Client: The target is a bacterial 3D domain-containing protein, possibly just one domain of it. Its site is mostly loops and strands, with a short helical stretch.

Target sequence: MKQLLAKGLLVLASFATFSTASAQFSDLIGTFRNTNYYVVLESDYASDPIDTVIRTMSGKVLAEVPSRFRAAMDIEGTGRLRDGRTVNYAGRINGEIRYWVVSSEWGLGVGSCPLIPFKSIAVDPKKIALGSIVQIDETIGMVLPDGSIHDGIWRAEDVGGAIKQDRVDLFIGLRRNSEYLVQQGIRNMKPLTIRLIAPPSPGSCVEHLMTFDDEQDSE

Starting minibinder, 64 residues: SYVLLSDETLEELIKGYKDTLKEYIKNSIIVAKHPDKSDKALVEAIIASSAFMIRKAEIERRLS

Here is the predicted structure of the unmutated complex.
Amino acid sequence: MKQLLAKGLLVLASFATFSTASAQFSDLIGTFRNTNYYVVLESDYASDPIDTVIRTMSGKVLAEVPSRFRAAMDIEGTGRLRDGRTVNYAGRINGEIRYWVVSSEWGLGVGSCPLIPFKSIAVDPKKIALGSIVQIDETIGMVLPDGSIHDGIWRAEDVGGAIKQDRVDLFIGLRRNSEYLVQQGIRNMKPLTIRLIAPPSPGSCVEHLMTFDDEQDSE
Amino acid sequence: SYVLLSDETLEELIKGYKDTLKEYIKNSIIVAKHPDKSDKALVEAIIASSAFMIRKAEIERRLS
């Protein structure tokens, strides 16, 4: 009885100590040169001949498309077909990128993360952990396409083959939305100041990509 | 909200799951053996993990 109460009290005291000990979450991660990416619209290639196909992982033809549209989509990872379907990178078979239909308006990043314009970023996971919530200082106060004001908060929800070390890729939804970055003074490859707001949390859309950790298994 | 739709049969989904799981294991071994020189393998492992987990979820939905 005394030993259990003493251990229980010590645990409660330790828990109270944890409750009063604040963690700092606005730590500077560093500076990162920026690029941007978007959903490729097949409708932007409507004058081109339809001269190639895109396929599923099994090789089934998903659509017949202009080759310039396919080439652009192979770079960006997500396309919007003229019939309204959104198609996303599914994998690679014999060097050929394969696609699948997804219901999310802007396609997927990694895991099951729907991309959200002006909220999602692609990162080097060795520099910024996937699932991190970050502040990008230079985006605070930016006017968005819907007329709202950006609070500077972004989510690390994607990767890319060219996104390494001190580079970040800002998801902007549509190519023309790069004008909002330019209006804010965020030109291509300008270094941006990125700060950690919150580490990845359990239950996030990237949970299965996080390192195995007993703490995360409990939530 | 997100709902994944696939134009593949259950058999095709299972094959894709196995193939992407192989890619994940291959690249994860490279990352483990060469942590200082594995940036490409880390990106490929993350992409493959996304791919097999999405297929696993769809397979389970169809079998429920």

Consultant: The structures and binding outcomes here all come from computation, with nothing measured in an assay.

Client: Would Y2L be worth keeping for binding?

Consultant: Not especially; predicted binding barely changes. In the binder's opening loop, Y2 rests against target S112, while leucine meets target S104 and L108 instead. The trade looks even, and the start remains the working design.

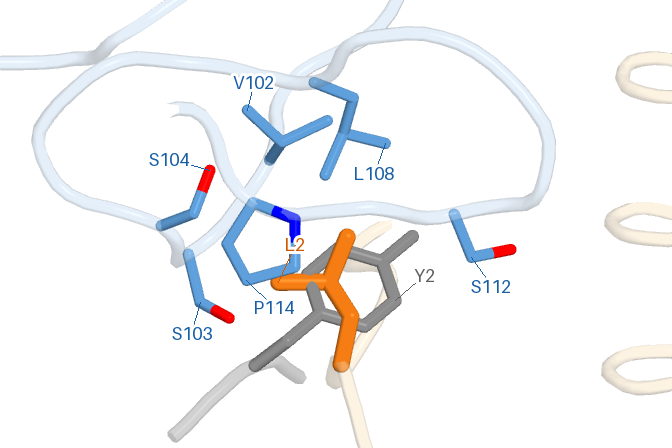
Y2L near target S104, L108 and S112, with the old side chain gray, the new one orange and target residues blue. The close-ups each come from a single predicted structure, whose polar contacts are dashed; the text follows the consensus of the predictions, so the two can differ.

Client: Rate Y2I: helps, hurts or neutral?

Consultant: Neutral in the prediction, so Y2 stays. Isoleucine exchanges target S112 for L108. Either aliphatic side chain seems able to stand in for the ring in this design.

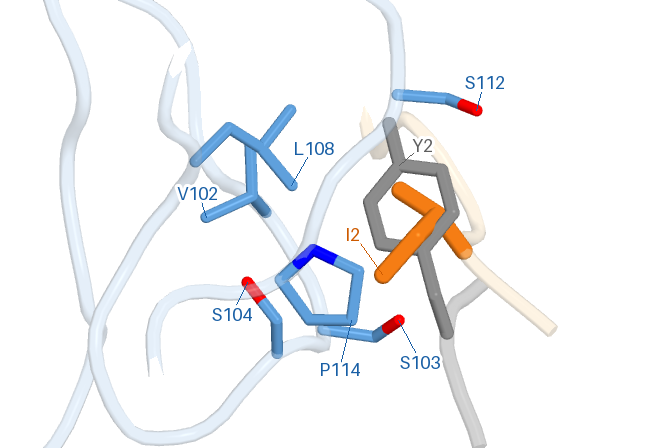
Y2I near target S104, L108 and S112.

Client: Any binding benefit from L5R?

Consultant: No predicted benefit, no harm. Both side chains only graze target V101 and V102, which may be why this loop position tolerates a charge. L5 stays.

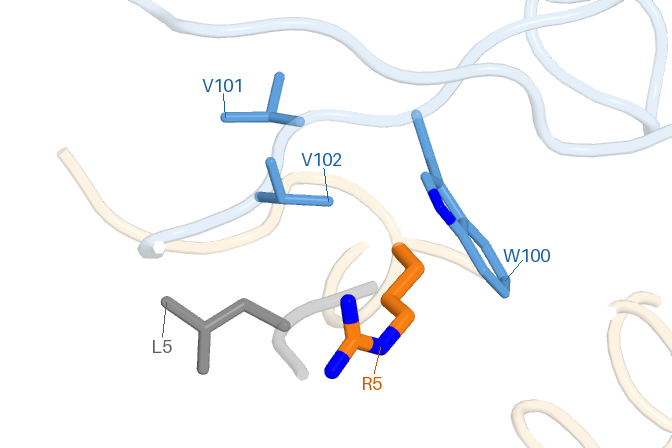
L5R beside target W100, V101 and V102, with the old binder laid onto the new pose.

Client: Is V3N a favourable replacement?

Consultant: No, it is predicted to be unfavourable. The backbone of binder V3 hydrogen-bonds to target S103, but the variant has no reliable placement. Asparagine could make the same backbone bond, so the cause is unclear. V3 stays.

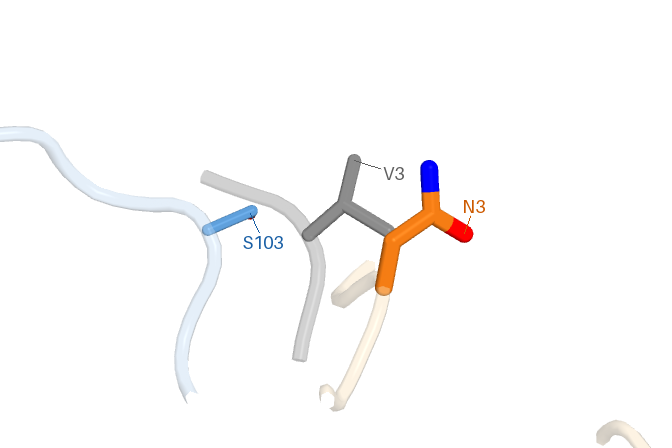
V3N beside target S103, with the variant laid onto the earlier design's pose.

Client: Does I47W compromise recognition of the target?

Consultant: No, predicted recognition improves greatly. In the binder's second helix, I47 lies against target Y89 and V159, and tryptophan keeps both partners. Its broad ring probably covers this aromatic and aliphatic patch more fully. Elsewhere, binder Y2 gains backbone hydrogen bonds to target S103, while binder D7 loses its salt bridge to target R85. I47W enters the working design.

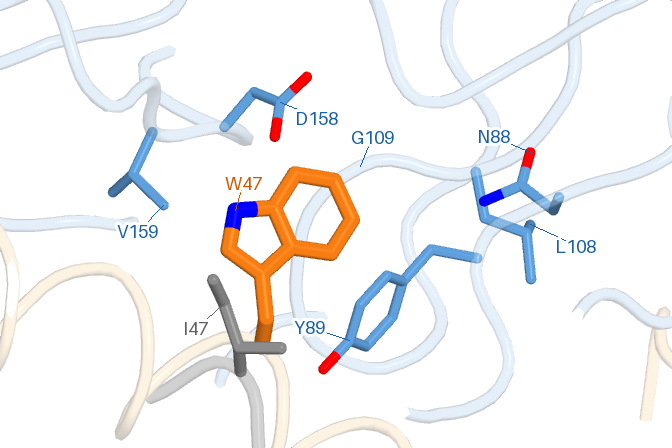
I47W near target Y89, G109 and V159.

Client: If A51M were adopted, would it be worth keeping?

Consultant: No, predicted binding declines sharply. A51, one helical turn from W47, only skims target Y89, A90 and W100. Methionine presses against Y89 and A90, while binder V43 loses contact with target G160. The extra bulk may shift the helix in its seat, so A51 stays.

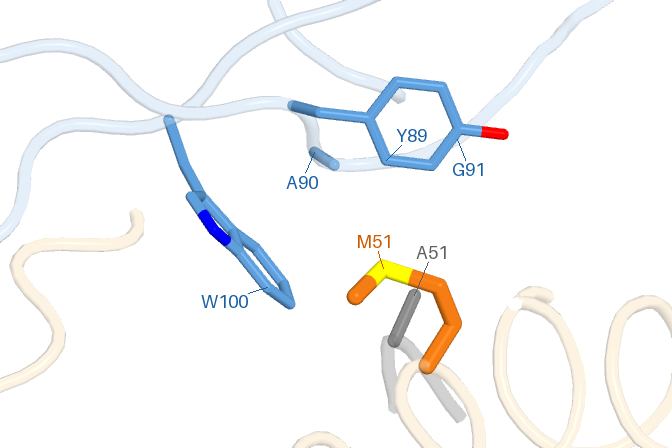
A51M near target Y89, A90 and W100.

Client: How would you rate E23Q+F52Y?

Consultant: It hurts predicted binding, and neither is kept. In the first helix, E23 hardly reaches target R92, whereas glutamine hydrogen-bonds to its backbone. Binder position 52 has no stable target contact either way. Binder R55 loses its bond to the backbone of target A90, but the blame can't be assigned to one replacement.

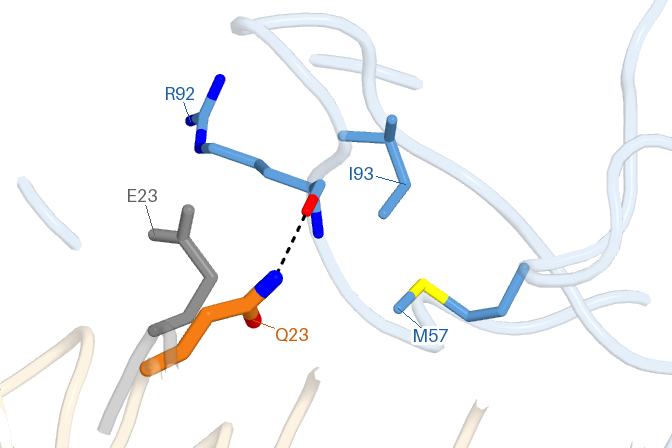
E23Q near target M57, R92 and I93.

Client: Any binding benefit from D39H?

Consultant: Yes, a predicted benefit. Early in the second helix, D39 forms a salt bridge with target K126 and touches K164, but also sits near the negatively charged target D124. Histidine fits against target D124, G161 and K164 and hydrogen-bonds to the backbones of G160 and I163. Those bonds and relief from repulsion plausibly outweigh the lost salt bridge. The working design now carries I47W+D39H.

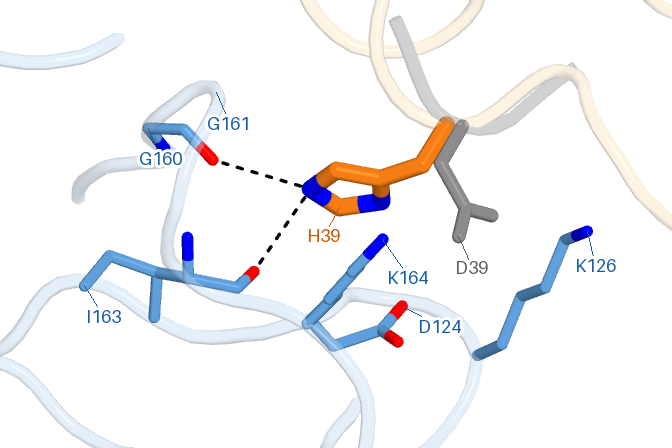
D39H among target D124, K126, G160, G161, I163 and K164.

Client: Could you say whether W47I+M53V is favourable?

Consultant: It is strongly unfavourable in the prediction, so neither is kept. Isoleucine retains target Y89 but loses V159, while valine, like methionine, contacts target H208. The binder's opening loop also loses backbone bonds to target V101 and S103. Given the earlier gain from I47W, removing the ring is the likely main cost, though this pair doesn't isolate it.

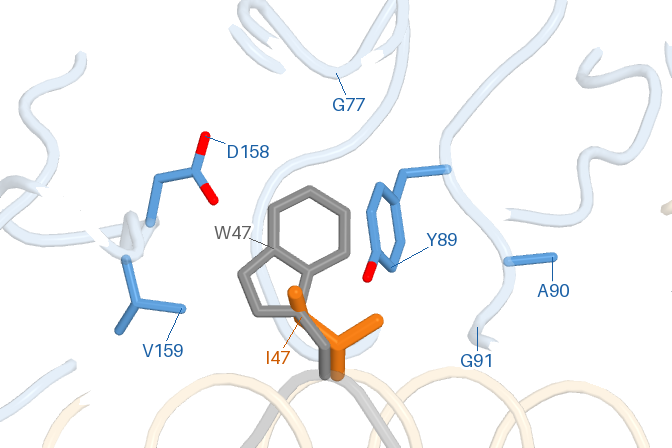
W47I near target Y89 and V159.

Client: Does F52L+M53V compromise recognition?

Consultant: No, predicted recognition is essentially unaffected. Binder position 52 still has no lasting partner, and V53 keeps target H208. Binder E44 gains a hydrogen bond to target Y89, while binder R55 loses its bond to target A90, perhaps a fair exchange. The working design is unchanged.

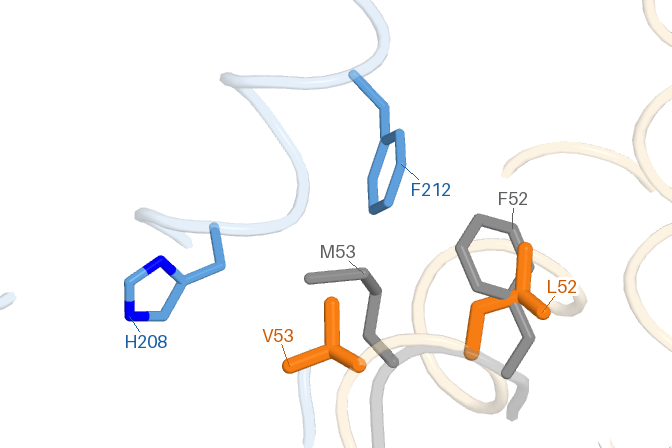
F52L+M53V with target H208 and F212.

Client: Would G16S+E44Y be worth adopting?

Consultant: No, expected binding falls steeply. G16, in the first helix, just brushes target M57, and E44, in the second, forms a salt bridge with target R92. Tyrosine removes that charge and serine adds bulk, so either could matter. With no trustworthy pose for the variant, that remains conjecture. Both are dropped.

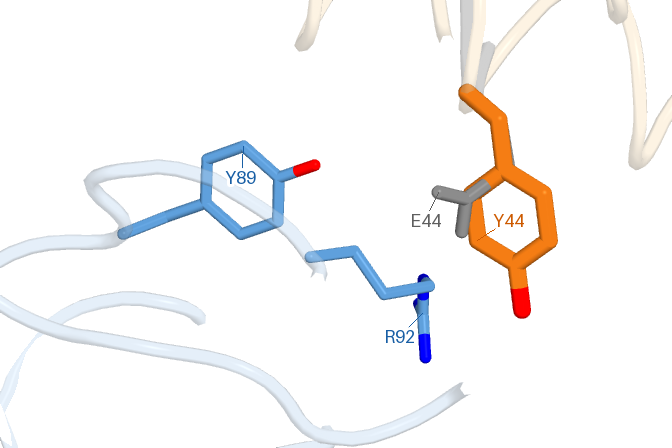
E44Y near target Y89 and R92, with the variant laid onto the earlier design's pose.

Client: Rate M53V alone: helps, hurts or neutral?

Consultant: It hurts predicted binding and is set aside. Valine still meets target H208, but binder Y2 loses its backbone bonds to target S103 as the loop's contacts rearrange. Valine is shorter and less suited to helices, yet F52L+M53V is neutral, so its cost seems to depend on context.

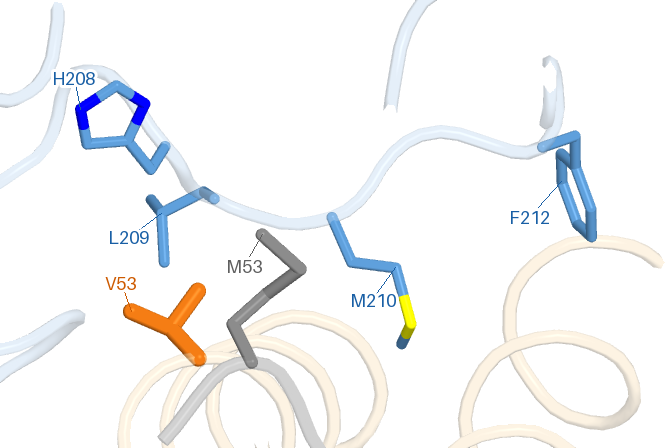
M53V near target H208, L209 and F212.

Client: Any benefit from Y2F+E44A?

Consultant: None. It's a large predicted liability, and both are dropped. In the working design, Y2 bonds through its backbone to target S103 and lies against S104, L108 and P114; phenylalanine keeps only S104. Alanine gives up the salt bridge to target R92, and binder L4 loses target V101. Either replacement, or both, could be responsible.

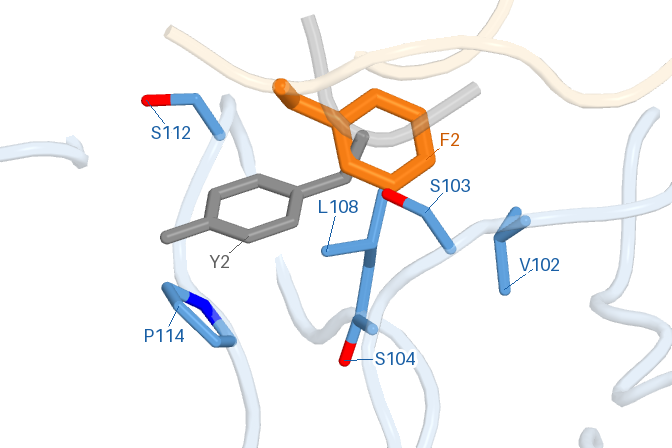
Y2F near target S103, S104, L108 and P114.

Client: Is L4F+A51T a favourable change?

Consultant: No, it is modelled as highly unfavourable. L4 pairs backbone to backbone with target V101 and nestles against it, whereas phenylalanine scarcely reaches it. Binder Y2 also loses its packing. Threonine adds contacts with target A90 and W100, including a hydrogen bond to the A90 backbone. As with A51M, added bulk may disturb the fit, but the two effects can't be separated. Neither is kept.

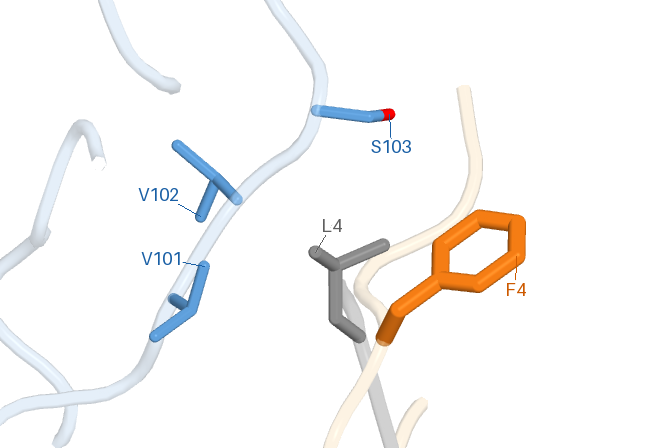
L4F beside target V101, V102 and S103.

Client: Does M53V+R55I compromise recognition?

Consultant: No, predicted recognition improves. In the second helix, R55 leans on target M57 and W100 and hydrogen-bonds to the backbone of A90. Isoleucine loses that bond but keeps both nonpolar partners, which may prefer an uncharged neighbour. V53 now only grazes target H208. Since M53V alone hurts the same working design, R55I probably supplies the gain. Both are carried forward.

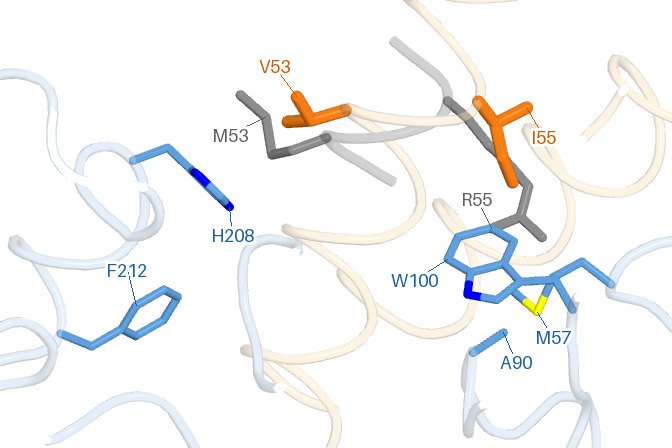
M53V+R55I with target M57, A90, W100 and H208.

Client: If D19L were adopted, would it be worth keeping?

Consultant: Not especially; computed binding hardly moves. Either residue at this first-helix position touches target I93. Binder K15 gains a bond to the backbone of target S58 as binder E12 loses contact with that residue. A more hydrophobic side chain brings no evident advantage, so D19 stays.

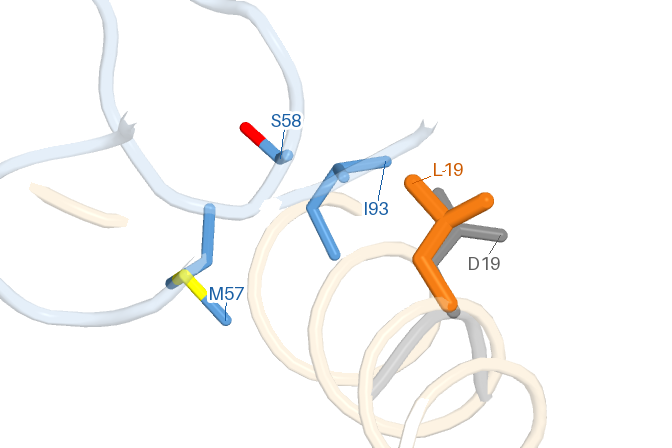
D19L near target M57, S58 and I93.

Client: Which design is best overall?

Consultant: The one carrying D39H+I47W+M53V+R55I. It is predicted to bind far better than the start, with a confidently modelled interface.

Its sequence: SYVLLSDETLEELIKGYKDTLKEYIKNSIIVAKHPDKSHKALVEAIWASSAFVIIKAEIERRLS

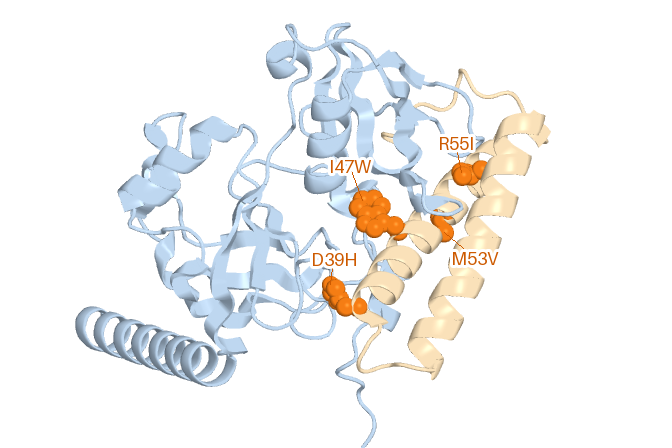
The whole final complex, with the target pale blue, the binder pale orange and side chains that differ from the start as orange spheres.

Client: What does this target want from a binder?

Consultant: The predictions favour a second helix with a large aromatic at 47 against target Y89 and V159. They prefer histidine to aspartate at 39, where it bonds to the target backbone beside D124, and appear to prefer a nonpolar residue at 55 against target M57 and W100.

They also support keeping binder Y2 and L4 paired with the backbones of target S103 and V101, and binder E44 opposite target R92, though the penalties there come from combined replacements. Keep binder position 51 small, and avoid V3N or M53V on its own. Binder positions 5 and 19 look tolerant of the replacements tried. Extra contact at one position is no assurance of better predicted binding when contacts elsewhere are lost.